Researcher: How can a nanobody grip exposed beta strands where greasy side chains lie among arginines and backbone groups that need hydrogen bonds? That is the problem at this site on a DUF1918 domain-containing protein.

The target is: MEAVELKQTIQLAVGDTLVSATGSVYEITKLARVGRGIRVHYVTEAGHAGRFTAAPDAVTRVRRSGSLQAA

The starting nanobody is: EVQLVESGGGVVQPGGSLRLSCAASGFTYDDDFMYWYRQAAGIERELIASIDNDDDIYYVDSVKGRFTISRDNSENTMYLQMNSLRAEDTGLYYCARAKFVRNREDPDILVGTLYWGQGTLVTVSS

A model of the two together, with the target as the first chain:
């Protein structure tokens, strides 16, 4: 699954799958406001926890979920 | 300052072709990703194609085989060749640029700034 889409940090949700710089996938587990930024917590496929902080309007690379179409 | 200007939209009949251009100014291509999105009335903007600096290309299934993305780095221009157009291809077409850098706190995560063009309208009608 190499397809990615862009989401702004403020649009991310728990359960979204981030795509790392190398193409690895990380599942978002928690989102929290930290000052003017958003702290994003995730787990790797191996089960290791990680986190980063980014501005709300910055974009991240997210694995395209299957299309959910509002007809 | 980054500016993206789409052009090449218009009215065509089903089965027709259009070539969209996205002219960029205020930057040169480097490790950025370039995208085409489209937006039909009443629908969220959807990604349709992308190309990166290594010429890795992605298409959504609905346009694969009919649309071709390309770029000319000497002219800072990206193109979308659209063949076999259908009524459902009608919409406002945007190019976009995402400039990604590694996050300071976690360098495995790329975070970017997204720049959008104004859009060019494509109408496919008989």
């Amino acid at each position: 699954m190499e397809a990615v889409e862009l989401k702004q940090t403020i649009q991310l949700a728990v359960g979204d799958t981030l795509v790392s710089a190398t193409g690895s996938v990380y599942e978002i587990t928690k989102l929290a406001r930290v000052g003017r930024g958003i702290r994003v917590h995730y787990v790797t496929e191996a089960g290791h926890a990680g986190r980063f902080t980014a501005a709300p309007d910055a974009v991240t690379r997210v694995r395209r979920s299957g299309s959910l179409q509002a007809a | 300052e980054v500016q993206l200007v789409e052009s090449g939209g218009g009215v065509v009949q089903p089965g027709g072709s259009l070539r969209l251009s996205c002219a960029a100014s205020g930057f040169t291509y480097d490790d950025d990703f370039m995208y085409w999105y489209r937006q039909a009335a009443g629908i969220e903007r959807e990604l349709i194609a992308s190309i990166d600096n290594d010429d890795d290309i992605y298409y959504v299934d609905s346009v694969k085989g009919r649309f071709t993305i390309s770029r000319d780095n000497s002219e800072n221009t990206m193109y979308l060749q659209m063949n076999s157009l259908r009524a459902e291809d009608t919409g406002l077409y945007y190019c976009a640029r995402a400039k990604f850098v590694r996050n300071r706190e976690d360098p495995d995560i790329l975070v970017g700034t997204l720049y959008w063009g104004q859009g060019t309208l494509v109408t496919v009608s008989s």

Modeller: Mostly through its CDR3 loop, which lies across those strands. Every structure and outcome here comes from computation, with no measured affinity behind it. Numbering is sequential along each chain, and each step mutates the parent, the best nanobody so far.

Researcher: What does F100S do in CDR3? The phenylalanine rests against target L6, V59, T60 and R61.

Modeller: It is predicted to impair binding, and no reliable pose emerges. Serine is probably too small and polar to cover that patch.

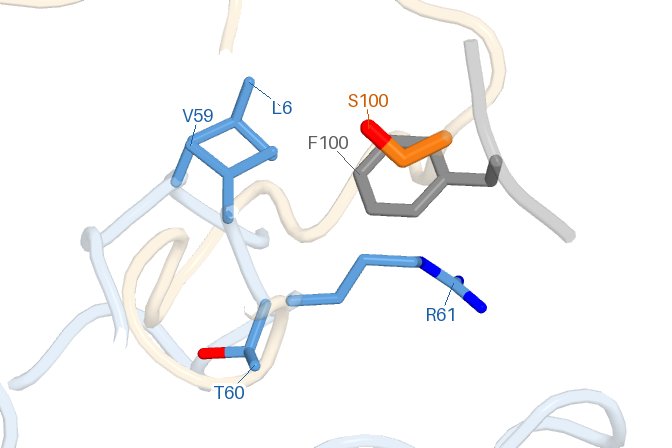
F100S overlaid on the parent's pose, with the old side chain gray, the new one orange, and target L6, V59, T60 and R61 blue. The close-ups each come from a single predicted structure, whose polar contacts are dashed; some don't hold up in repeat predictions, and the text doesn't count them.

Researcher: And D106Y, where the CDR3 aspartate hydrogen-bonds to target Y42?

Modeller: Computed binding goes down. The variant has no dependable placement, but a bulky ring may be unable to reproduce that short polar link.

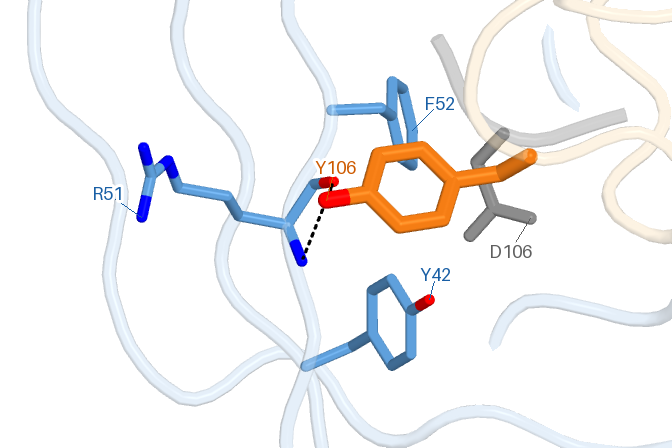
D106Y beside target Y42, R51 and F52.

Researcher: What about D106G, replacing the same partner of target Y42?

Modeller: It underperforms in silico, also without a trustworthy pose. Since glycine adds no bulk, losing the hydrogen bond is a plausible cause in both cases.

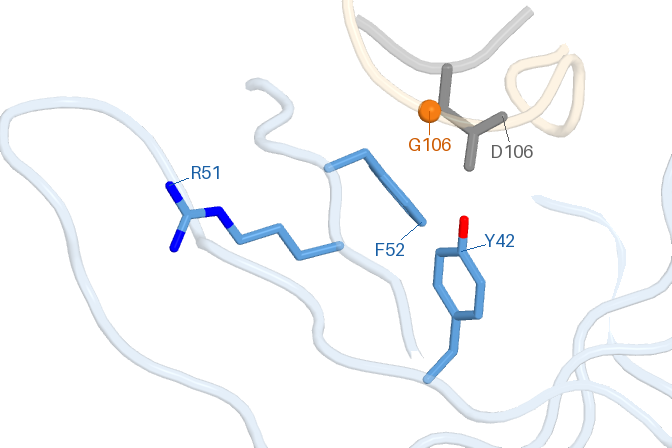
D106G beside target Y42, R51 and F52.

Researcher: Take E105N with G112V. Binder E105 forms a salt bridge with target R51, touches F52 and hydrogen-bonds to T53, while binder G112 pairs backbones with target V59.

Modeller: Together they are predicted to diminish binding. Their contacts are uncertain. Valine might crowd the backbone pairing, though either mutation could be responsible.

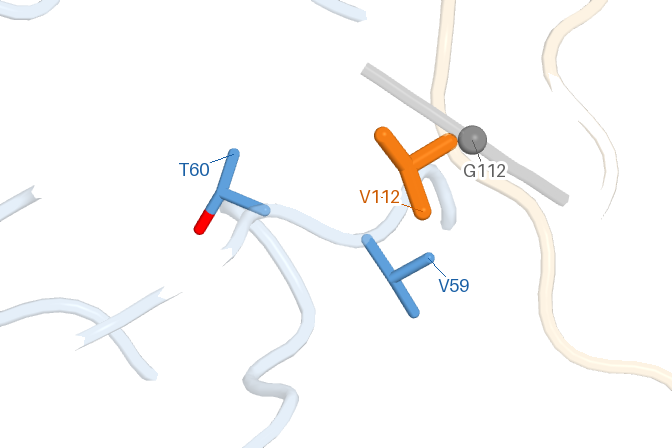
G112V overlaid on the parent's pose, near target V59 and T60.

Researcher: How about A98P, I109T and G112Y? In CDR3, A98 grazes target L6 and V59, I109 nestles against target Y26, Y42 and F52, and G112 makes that backbone bond.

Modeller: Computed binding drops, with no convincing pose. Proline could distort the loop's base, threonine offers the aromatic cluster less hydrocarbon, and tyrosine may not fit where glycine does.

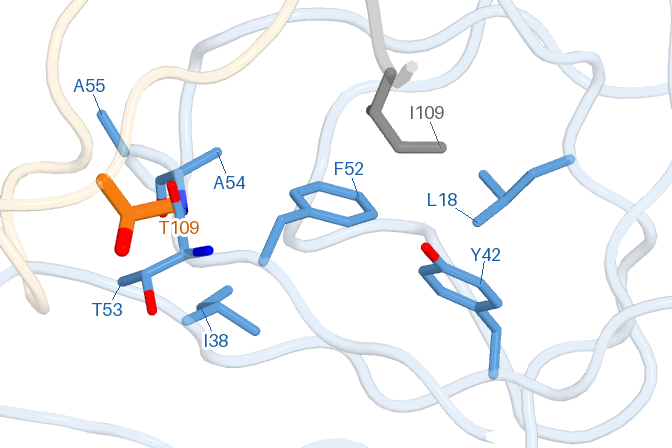
I109T overlaid on the parent's pose, with target residues including Y42 and F52.

Researcher: Consider N53S and Y58H in CDR2, plus E105D. Binder N53 has no lasting contact, Y58 touches target A3 and hydrogen-bonds to R64, and binder E105 engages target R51, F52 and T53.

Modeller: Predicted binding is about level, so the parent stays. Serine remains uninvolved, histidine keeps target A3, and aspartate keeps target F52 and T53. Both arginine links disappear, suggesting that neither is essential.

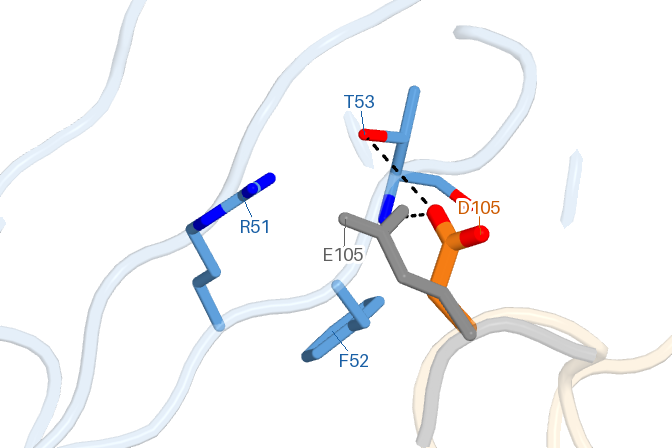
E105D beside target R51, F52 and T53.

Researcher: What if F100Y adds a hydroxyl to the ring lying on target L6, V59, T60 and R61?

Modeller: That is predicted to impair binding, and the complex cannot be placed with confidence. The patch may have no room or polar partner for the hydroxyl.

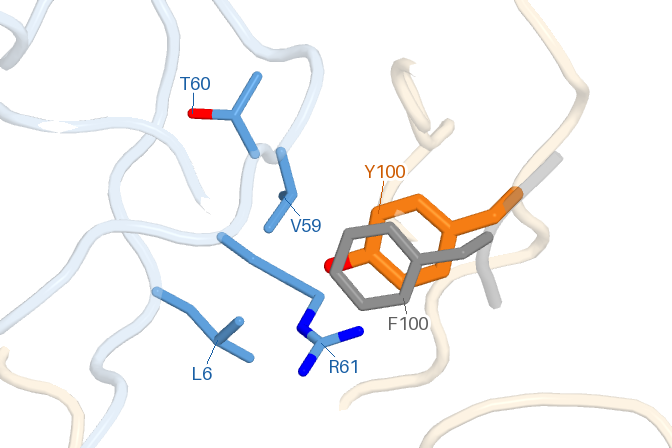
F100Y beside target L6, V59, T60 and R61.

Researcher: Next come I109Y, L110I and L114V in CDR3. I109 sits on the target's aromatic cluster, L110 on target A21 and R61, and L114 on target L6 and V59.

Modeller: The trio underperforms in silico and yields no credible pose. All remain largely hydrophobic, so shape probably matters at one or more of these positions.

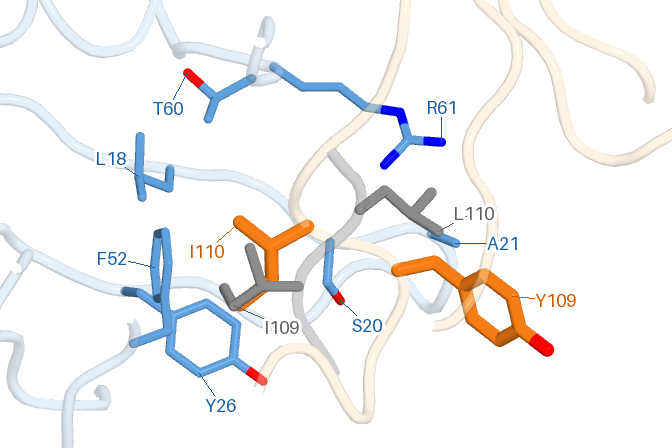
L110I and I109Y among target residues including A21, Y26, F52 and R61.

Researcher: And F100W, G112L and T113M? Binder F100 covers the patch around target V59, whose backbone bonds to binder G112, while binder T113 just brushes it.

Modeller: Computed binding falls, and the arrangement is unresolved. Three larger side chains may overcrowd this strand.

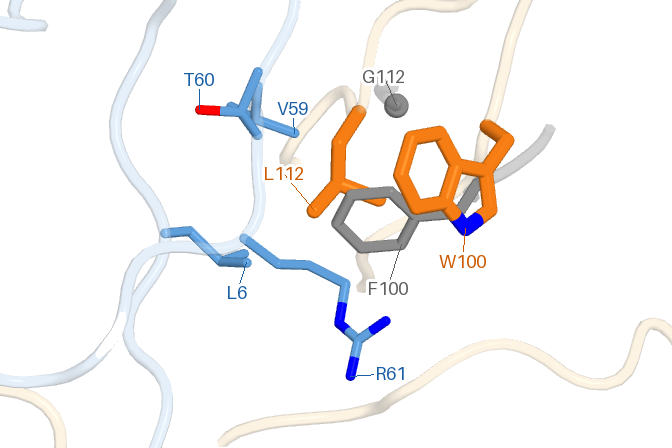
F100W and G112L overlaid on the parent's pose, near target L6, V59, T60 and R61.

Researcher: What about A98V alone? The alanine hardly reaches target L6 and V59.

Modeller: This is predicted to improve binding and becomes the parent. Valine settles against target V59, plausibly filling a small gap without proline's backbone constraint. Elsewhere, binder D106 now leans on target Y42, while binder Y58 leaves target A3.

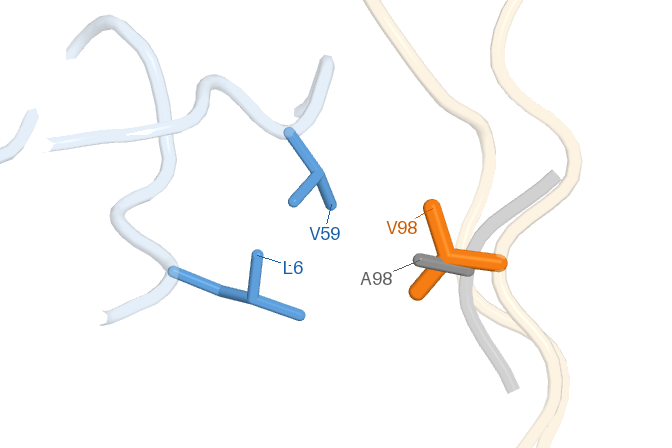
A98V beside target L6 and V59.

Researcher: Now F33E in CDR1 with V111T in CDR3. F33 has no stable partner, and in this parent V111 only skims target F52, A54, A58, V59 and T60.

Modeller: Computed binding goes up, and both mutations carry forward. E33 forms a salt bridge with target R61, T111 rests on target T60, and binder Y58 regains target A3. Charge pairing is an attractive explanation, but threonine's share cannot be separated.

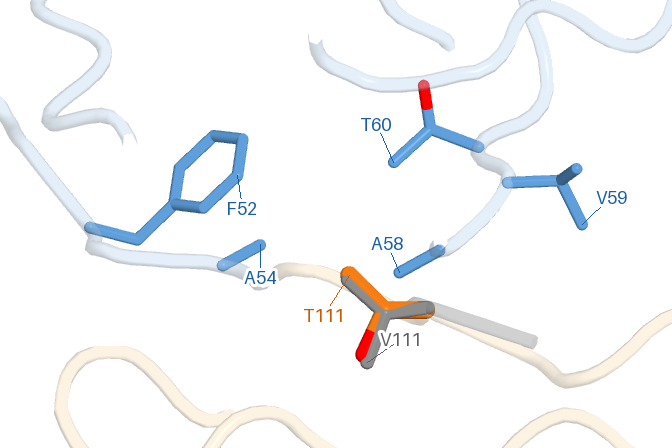
V111T beside target F52, A54, A58, V59 and T60.

Researcher: What follows from I109S and L110E? The isoleucine contacts target Y26, Y42 and F52, and the leucine target A21.

Modeller: They are predicted to diminish binding sharply. Serine keeps only target Y42 and F52, while glutamate pairs with target R61. Binder N103 loses its bond to target T53, binder D108 trades its backbone bond with target A21 for one with Y26, and binder T111 picks up target F52. The added salt bridge apparently cannot repay the lost hydrophobic cover and rearranged bonds.

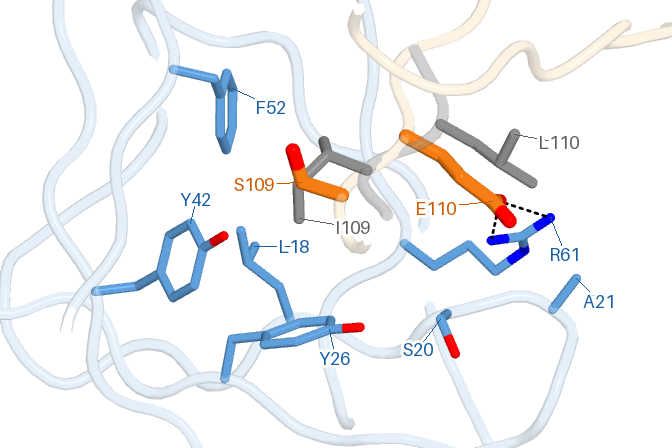
I109S and L110E among target residues including A21, Y26, Y42, F52 and R61.

Researcher: And Y58N with L114Y? Binder Y58 lies against target A3, and L114 now only grazes target L6.

Modeller: The pair underperforms in silico. Asparagine finds no steady partner. The new tyrosine covers target L6 and V59, and binder L110 reaches target R61, but the E33 salt bridge and the T111 contact both vanish from the binder. A local gain may be shifting the rest of the interface.

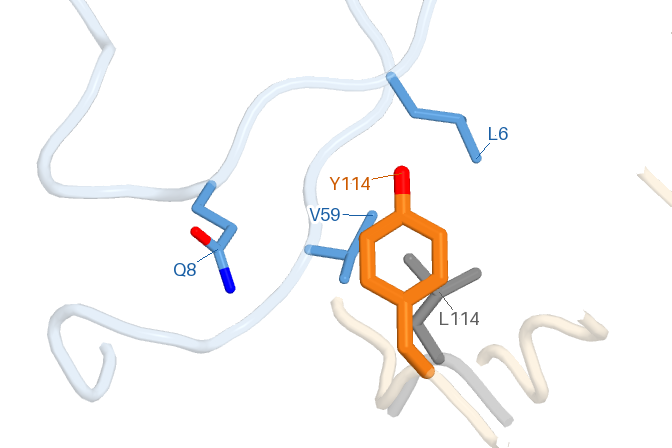
L114Y beside target L6, Q8 and V59.

Researcher: Suppose Y58H, D106N and L110S come together. The old residues respectively touch target A3, hydrogen-bond to target Y42 and rest on target A21.

Modeller: They are predicted to boost binding, and all three join the parent. H58 lies along target E2 and A3 and bonds to the backbone of target M1. N106 keeps target Y42 and adds a bond to the target's R51 backbone, while S110 merely skims target V59 and T60. The new bonds may outweigh binder N103 leaving target F52 and binder D108 leaving target A21, though no single mutation earns the credit.

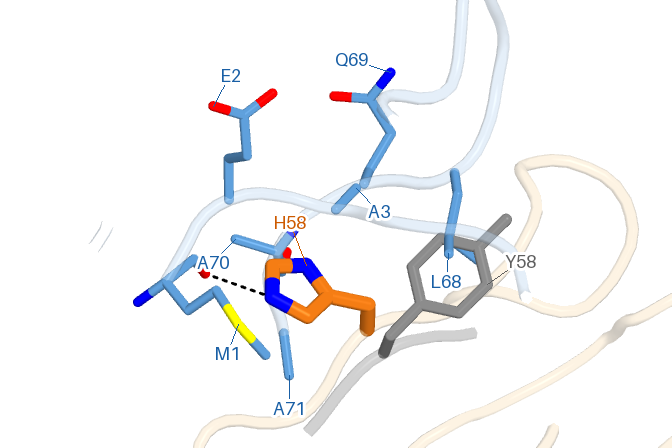
Y58H with target residues including M1, E2 and A3.

Researcher: What of V98I, E105L and S110H? Here V98 lightly touches target L6 and V59, E105 hydrogen-bonds to target T53, and S110 brushes target V59 and T60.

Modeller: Computed binding goes down steeply, leaving no reliable pose. Leucine's side chain cannot make that hydrogen bond, and the other two may add crowding.

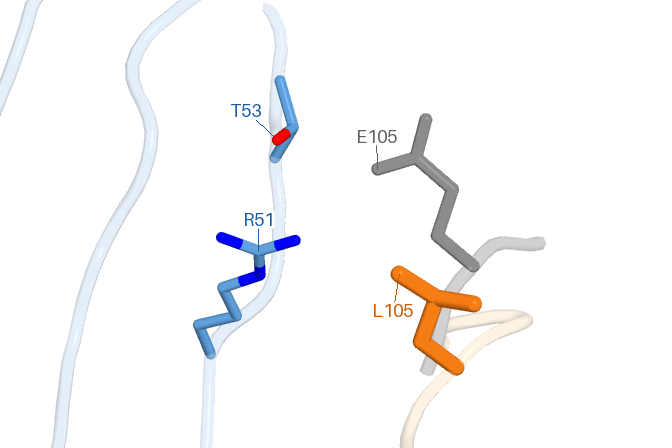
E105L beside target R51 and T53.

Researcher: Then N106E, D108E and T111L? Binder N106 bonds to target Y42 and R51, D108 scarcely meets target Y26, and T111 sits on target T60.

Modeller: This variant greatly underperforms in silico, and its contacts cannot be assigned. All three side chains lengthen, perhaps too much for a closely fitted loop, and glutamate lacks asparagine's hydrogen-bond donor.

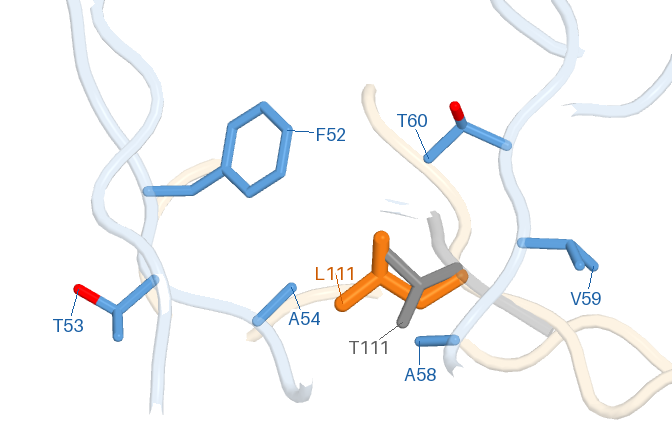
T111L among target residues including F52, V59 and T60.

Researcher: How does F100Y fare in this parent, where the ring contacts target V59, T60 and R61?

Modeller: It is predicted to impair binding severely. Tyrosine retains only target R61, although binder D61 gains a hydrogen bond to target Q69 and binder N103 returns to target F52. The hydroxyl probably displaces the ring from its patch.

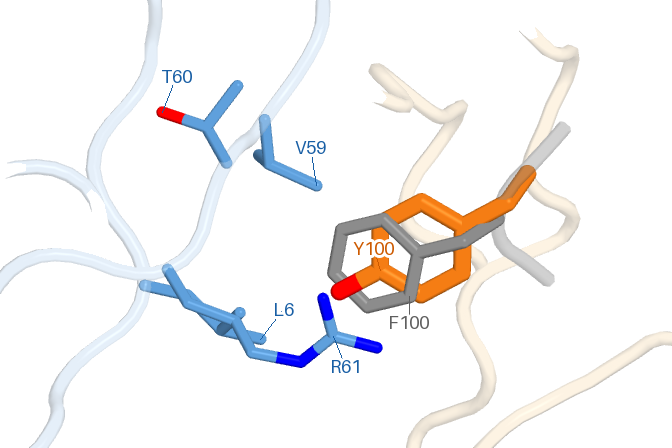
F100Y beside target L6, V59, T60 and R61.

Researcher: Which design is best overall?

Modeller: The one carrying F33E, Y58H, A98V, D106N, L110S and V111T. It far outperforms the start in silico, with moderate confidence in its modelled interface.

Its sequence is: EVQLVESGGGVVQPGGSLRLSCAASGFTYDDDEMYWYRQAAGIERELIASIDNDDDIHYVDSVKGRFTISRDNSENTMYLQMNSLRAEDTGLYYCARVKFVRNRENPDISTGTLYWGQGTLVTVSS

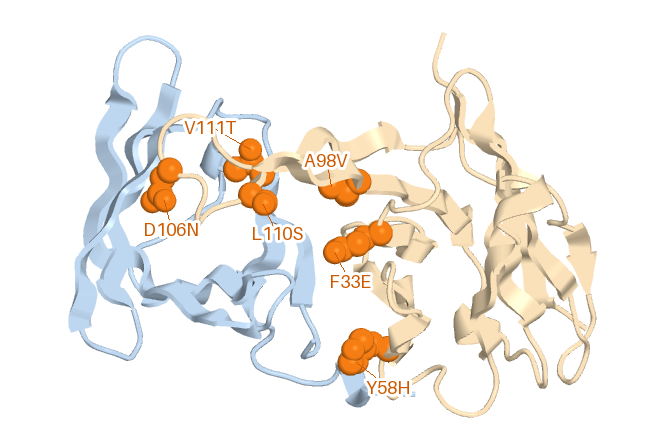
The whole final complex, with the target pale blue, the binder pale orange and side chains that differ from the start as orange spheres.

Researcher: So what does this target want from a binder?

Modeller: The predictions favor a CDR3 with phenylalanine at 100 over target V59 to R61, and valine at 98. Evidence from combined mutations also supports isoleucine at 109 against the target's aromatic cluster, glycine at 112 for backbone pairing, and threonine at 111. Around that core they favor polar partners: asparagine at 106 for target Y42 and R51, glutamate or aspartate at 105 for target T53, glutamate at 33 for target R61, and histidine at 58 for the target's N-terminus. They argue against shrinking or hydroxylating binder F100, against glycine or tyrosine at 106 and, less directly, against small polar residues at 109 or added bulk at 112.